# Design review: a minibinder for an Actinomycetes acyl carrier protein

The target is an acyl carrier protein from Actinomycetes.

Target sequence: MDALMNQSAALRFVAEAVEEVAGIPAEEVEPGKSLVDDLGIDSLSMVEIAFTLQRQAGDEIPDEELATITTVQDLVDLVRERVEHSQ

Starting binder sequence: SLALEDLSDEEMQDVGYILLRILARKFRARVRRILRELYFGEEDEELAEEEEAADAIVEEILGSLNKKNRRKAKRIVRRFERAMEKNLIIDVLN

Every structure and every effect on binding here is a computational prediction, not a measurement.

## 1. R79L

R79, on binder helix 3, lies against target F51 and hydrogen-bonds to target Q54 and the I61 backbone. The R79L mutant is predicted to fall far short of the incumbent, here the starting design. No reliable bound structure emerges. Leucine could still cover a phenyl ring, but its side chain cannot donate hydrogen bonds, which probably explains the loss.

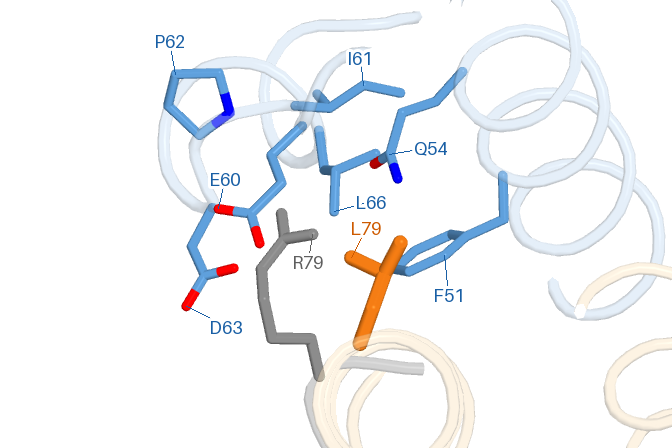
R79L near target F51, Q54 and I61, with the old side chain gray, the new one orange and target residues blue. In every panel, a dashed line is a polar contact in that particular model; the text goes by what most predictions agree on, which may be fewer bonds.

## 2. F80Q

Next along helix 3, binder F80 rests on target V47, E48 and F51. F80Q likely makes a much looser binder than the incumbent. The mutant cannot be placed on the target with confidence, plausibly because a polar amide is a poor partner for the hydrophobic V47 and F51.

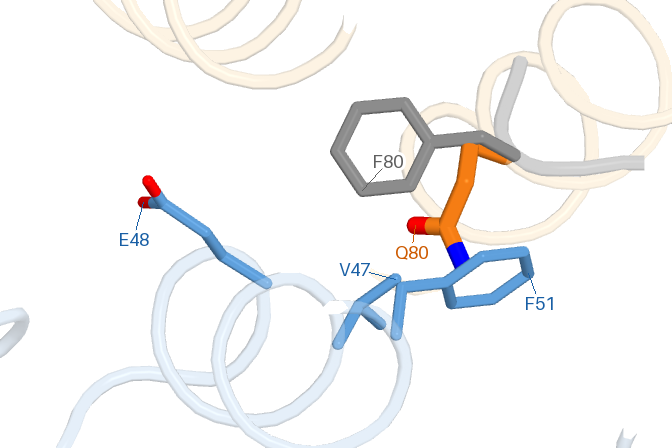
F80Q beside target V47, E48 and F51.

## 3. F80L

F80L replaces the same ring, which spans target V47, E48 and F51, with a smaller aliphatic group. With leucine in place, modelled binding is weaker than for the incumbent. L80 reaches only F51, while binder L20 picks up target E48 and binder F27 picks up target L44. Staying hydrophobic may be why leucine costs less than glutamine, though it seems to fit less well than the ring.

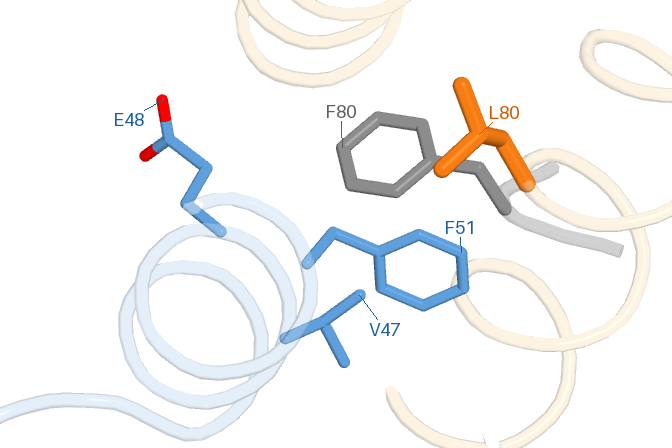
F80L beside target V47, E48 and F51.

## 4. Y17Q and F80I

Binder Y17, on helix 1, only grazes target T52, while binder F80 covers target V47, E48 and F51. For the Y17Q and F80I double mutant, predicted affinity improves, and it becomes the incumbent.

Q17 sits against T52 and hydrogen-bonds to it, a natural pairing for an amide and a threonine. I80 keeps only F51. Binder L20 and M84 gain contact with target E48, and binder F27 with target L44. Since F80L gives similar packing and fares worse, the new hydrogen bond is a tempting explanation, but neither mutation is tested alone, so the credit belongs to the pair.

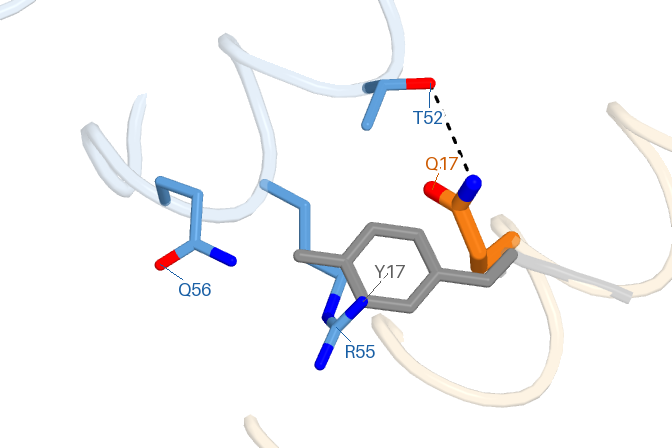
Y17Q with target T52, R55 and Q56.

## 5. I80V

Binder I80 touches target F51, and I80V shortens it by one carbon. If valine is introduced, the expected verdict is no real change, so the incumbent keeps I80. V80 still meets F51, binder Q13 gains a hydrogen bond to the target R55 backbone, and binder L20 reaches target T52. Either beta-branched side chain appears sufficient here, and the added contacts bring no evident benefit.

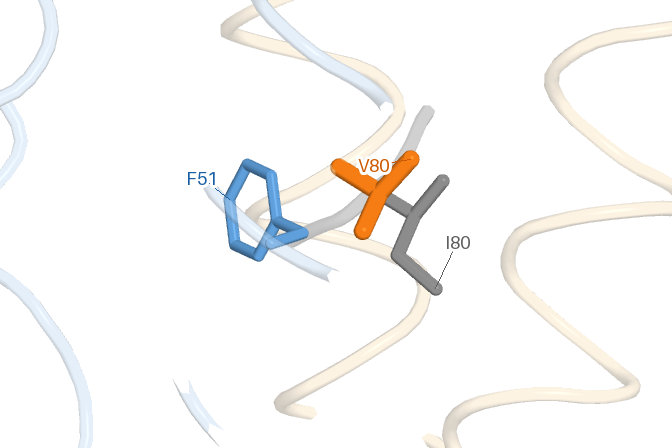
I80V next to target F51.

## 6. L20V and R21V

On binder helix 1, L20 nestles against target E48 and F51, and its neighbour R21 forms a salt bridge with target E20. L20V with R21V is a probable impairment, and a large one. The prediction offers no trustworthy complex. Valine has less reach than leucine and none of arginine's charge, so lost packing, a lost salt bridge or both could be responsible. Adjacent valines may also weaken the helix.

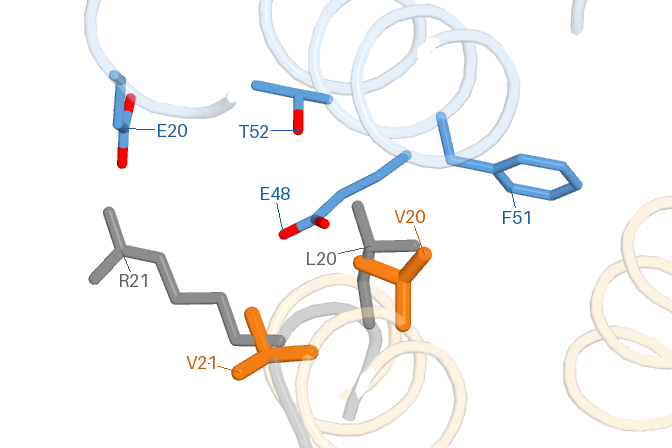
L20V and R21V with target E20, E48, F51 and T52.

## 7. R28F

Further along helix 1, binder R28 hydrogen-bonds to target S45 and pairs with the charge of target E48. Assessed computationally, R28F underperforms the incumbent by a wide margin. Its position on the target is uncertain. A phenyl ring can supply neither interaction, which suggests that this polar spot needs a positive hydrogen-bond donor more than it needs bulk.

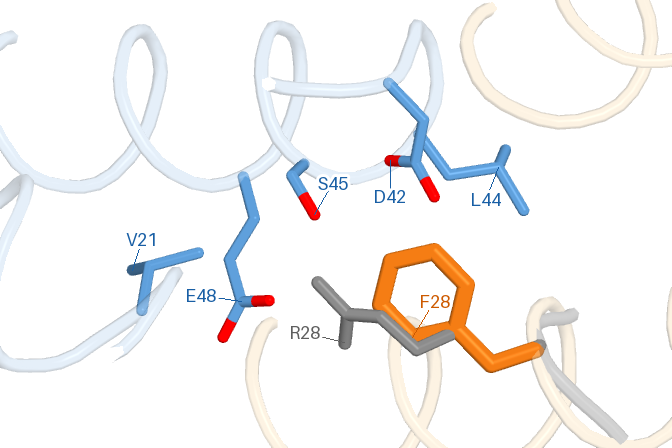
R28F among target D42, L44, S45 and E48.

## 8. F27Y

Binder F27, on helix 1, leans on target L44, and F27Y adds a hydroxyl to its ring. The mutation likely leaves the binder far looser than the incumbent. No dependable binding mode is found. The hydroxyl may be crowded or buried without a partner, but the contacts alone do not explain so large an effect.

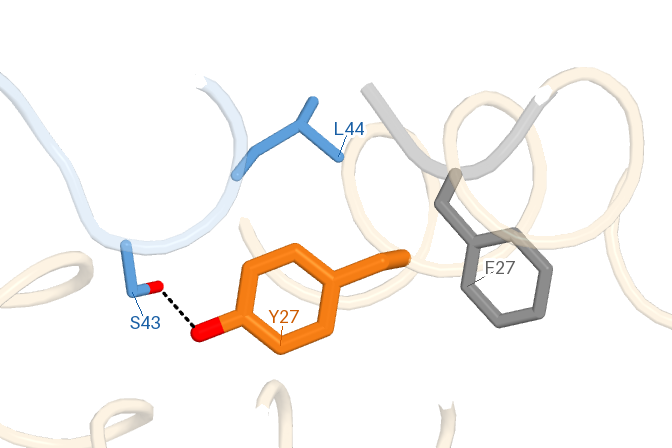
F27Y near target S43 and L44.

## 9. I80M and N87F

On helix 3, binder I80 contacts target F51, and binder N87 lies against target S43 and V47. With I80M and N87F in place, computed binding is much weaker than for the incumbent.

M80 retains F51, and F87 extends beyond S43 and V47 to target L66 and A67. Binder Q13 gains a hydrogen bond to the target R55 backbone, and binder R28 meets target L44. However, binder D14 loses its salt bridge to target R55, and binder Q17 and M84 lose packing against target T52 and E48, respectively. The bulky ring may shift the binder out of its best fit, although methionine could share the blame.

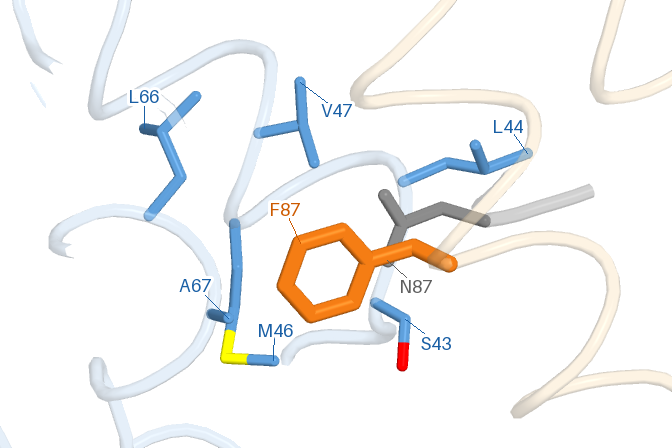
N87F with target S43, V47, L66 and A67.

## 10. D91K

Near the end of helix 3, binder D91 sits against target D42 and S43, despite sharing the charge of D42, and hydrogen-bonds to the backbone of target S43 and L44. For the D91K mutant, predicted affinity declines relative to the incumbent.

K91 only brushes D42 and S43. Binder F27 loses target L44 and binder I90 loses target S43, though binder N87 gains a backbone hydrogen bond to S43. Aspartate probably caps the exposed backbone NH groups at the start of the target helix, a role that seems to outweigh the nearby repulsion.

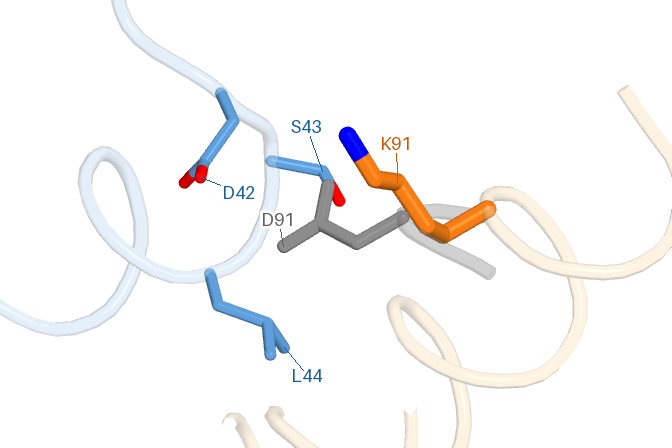
D91K beside target D42, S43 and L44.

## 11. D14E

Binder D14, on helix 1, forms a salt bridge with target R55. If D14E lengthens this acid, the predicted verdict is no appreciable change, and the incumbent stays. E14 makes no persistent contact with the target, so this particular bridge probably contributes little, as is common for charge pairs exposed to water.

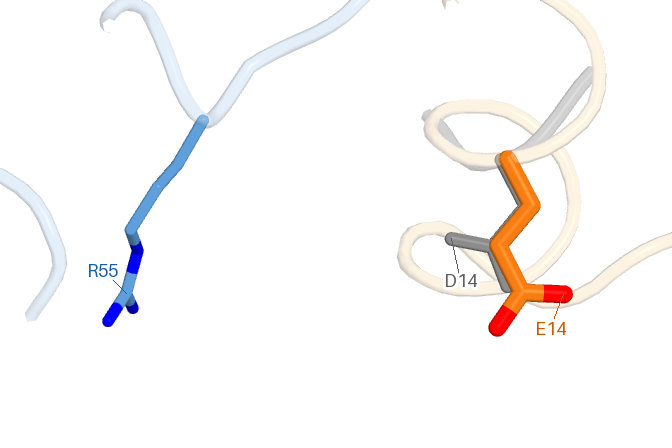
D14E near target R55.

## 12. A83L and L88V

On helix 3, binder A83 fits against target V47 and F51, while binder L88 skims target L44. Against the incumbent, A83L with L88V is a probable wash, and neither is carried forward.

L83 touches target F51 and D63 but not V47, and V88 remains marginal at L44. Binder R79 gains a salt bridge to target D63 and binder N87 gains hydrogen bonding to target S43, while binder M84 loses target E48. The gains and losses may simply cancel.

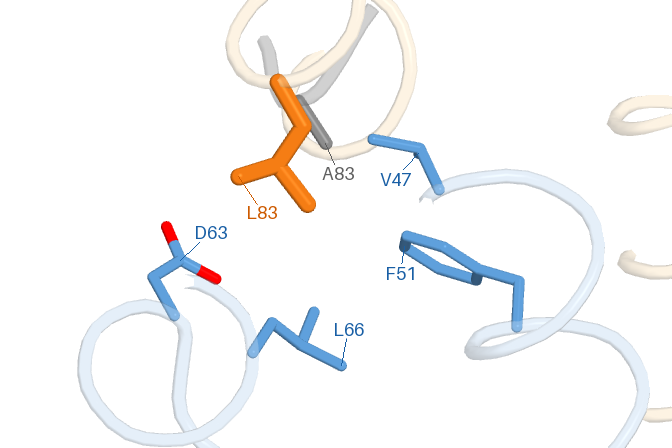
A83L with target V47, F51, D63 and L66.

## 13. F27Y and R82K

Binder F27 rests on target L44, whereas binder R82, on helix 3, has no lasting target contact. Assessed together, F27Y and R82K are predicted to leave the binder far behind the incumbent. No convincing complex results. F27Y alone behaves the same way, so tyrosine is the likely cause, and little can be learned about R82K.

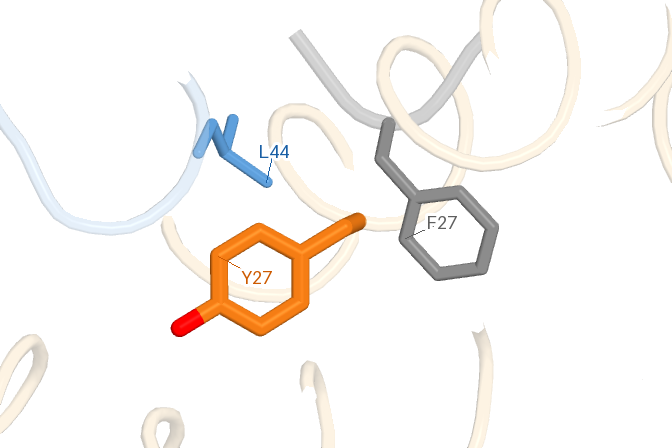
F27Y next to target L44.

## 14. Q17K

Binder Q17 lies against target T52 and hydrogen-bonds to it. Q17K likely makes the binder much looser than the incumbent. Its bound arrangement is unresolved. Unlike glutamine, lysine's side chain cannot accept a hydrogen bond, and it would bring positive charge near target R55. Since the starting tyrosine is tolerated with hardly any contact, the charge may matter more than the missing bond.

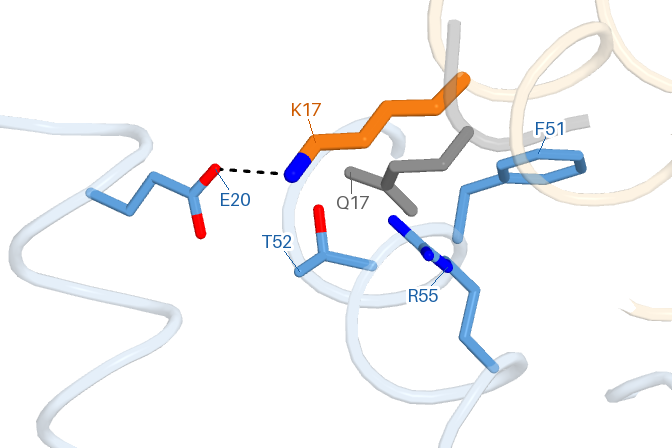
Q17K among target E20, F51, T52 and R55.

## 15. A29K

Binder A29, on helix 1, has no regular partner on the target. With A29K in place, modelled binding is about the same as for the incumbent, which is retained. K29 finds no partner either, probably explaining the tolerance. Elsewhere, binder Q13 gains a hydrogen bond to the target R55 backbone, binder D14 loses its bridge to R55, and binder R79 loses its hydrogen bond to target Q54, with no clear net effect.

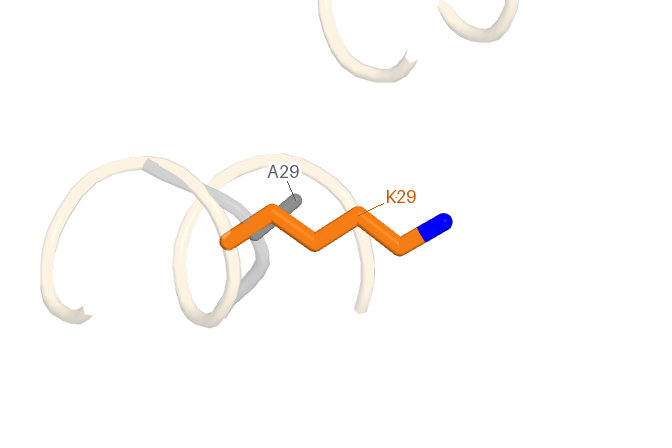
A29K, with no target residue close enough to be drawn.

## 16. R79V

In the incumbent, binder R79 runs along target F51 and E60 and hydrogen-bonds to target Q54. For the R79V mutant, computed affinity declines steeply. As with R79L, the binder cannot be placed reliably. Both results suggest that this site depends on arginine's long reach and charged, hydrogen-bonding tip, which shorter hydrophobes lack.

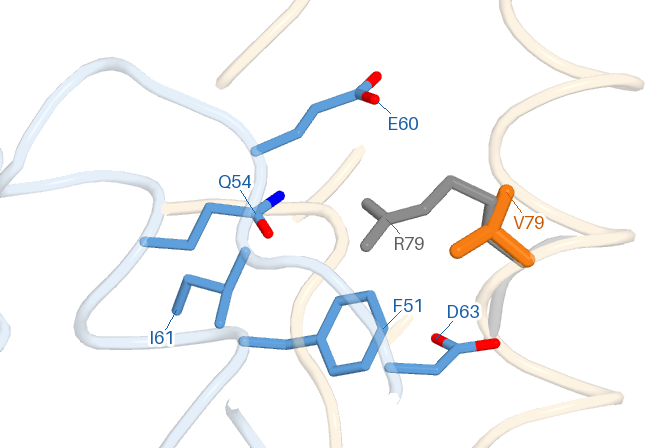
R79V with target F51, Q54, E60, I61 and D63.

## 17. L20Y

Binder L20 is tucked against target E48 and F51. If L20Y is introduced, the expected verdict is severe impairment relative to the incumbent. There is no credible bound structure to inspect, but tyrosine is probably too large or too polar for the space. The valine result is also consistent with a need for leucine's shape, although R21V clouds that comparison.

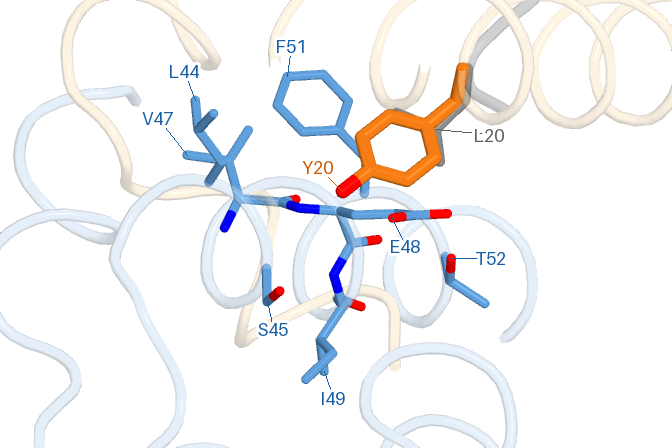
L20Y among target L44, E48, F51 and T52.

## 18. N87A

Binder N87 contacts target S43 and V47, and N87A trims it to a methyl group. On this target the mutation is a probable improvement, and the mutant becomes the incumbent. A87 meets target S43 and L44, while binder Q17 stops packing against target T52. Alanine may let helix 3 settle more closely without burying an amide, and it favors helices more than asparagine does. A preference for small size would also fit the poor result of the pair containing N87F.

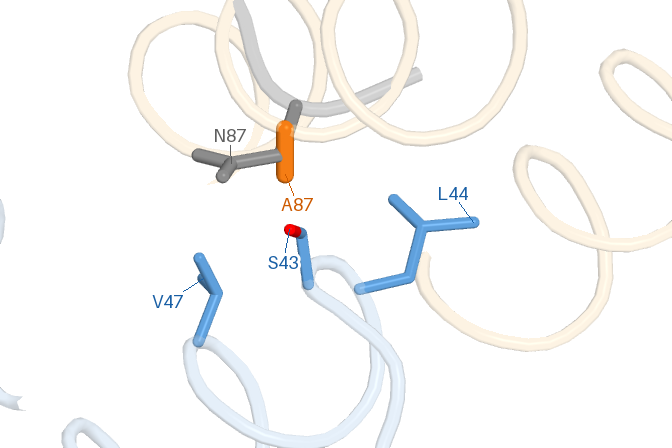
N87A beside target S43, L44 and V47.

## 19. Q13W

Binder Q13, early in helix 1, makes only glancing contact with target R55. On assessment, Q13W is predicted to outperform the incumbent, and it is kept. W13 spreads across target Q54, R55, G58 and D59, and binder E10 gains a salt bridge to R55. The broad indole probably helps by covering backbone and side-chain surface where the target helix turns into a loop.

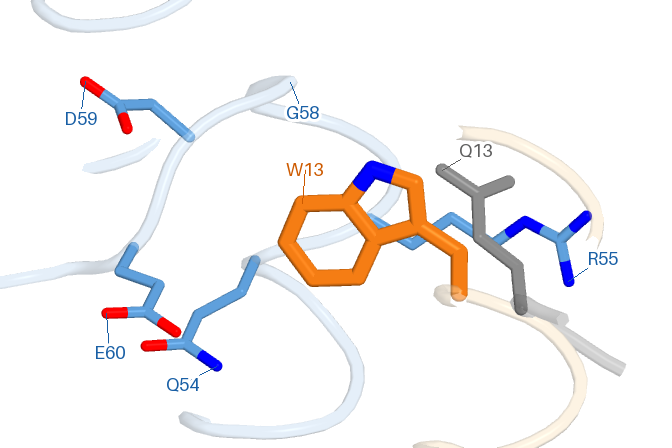
Q13W with target Q54, R55, G58, D59 and E60.

## What this target wants from a binder

The best design carries Q13W, Y17Q, F80I and N87A. It is predicted to bind far better than the starting design, with a confidently modelled interface.

Final binder sequence: SLALEDLSDEEMWDVGQILLRILARKFRARVRRILRELYFGEEDEELAEEEEAADAIVEEILGSLNKKNRRKAKRIVRRIERAMEKALIIDVLN

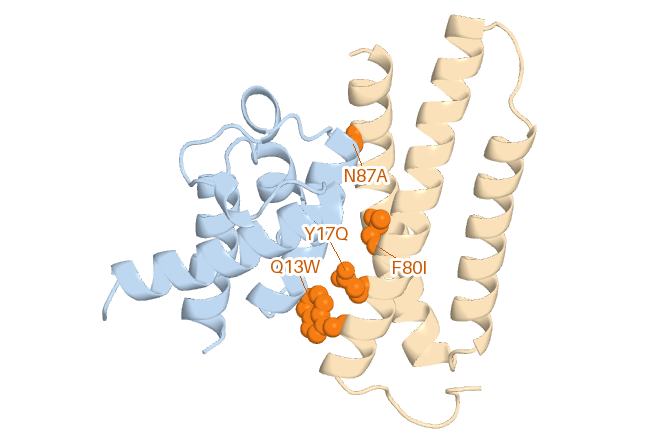
The whole final complex, with the target pale blue, the binder pale orange and side chains that differ from the start as orange spheres.

The predictions favor a closely fitted hydrophobic face, built from binder helices 1 and 3, over target L44, V47 and F51. On the binder, that means leucine at 20, phenylalanine at 27 and a small alanine at 87, with A83 and M84 also contributing contact. Isoleucine and valine serve about equally at 80 alongside Q17. Tryptophan at 13 extends the face toward the target loop.

Around that core, the predictions favor specific polar partners: binder R28 for target S45 and E48, binder R79 for target Q54 and the acidic E60 and D63, and binder D91 for the backbone of target S43 and L44. Neutral glutamine suits binder position 17, although its benefit is seen only together with F80I and it is not among the final design's main contacts. Binder positions 14 and 29, and 83 and 88 as a pair, tolerate the mutations tried.

The changes to avoid in the binder, by these predictions, are hydrophobic replacements for R28 or R79, tyrosine at 20 or 27, lysine at 17 or 91, and glutamine or, less severely, leucine at 80. L20V with R21V and I80M with N87F are disfavored as pairs. The latter is a reminder that a side chain can reach more of the target while the design as a whole is predicted to bind worse.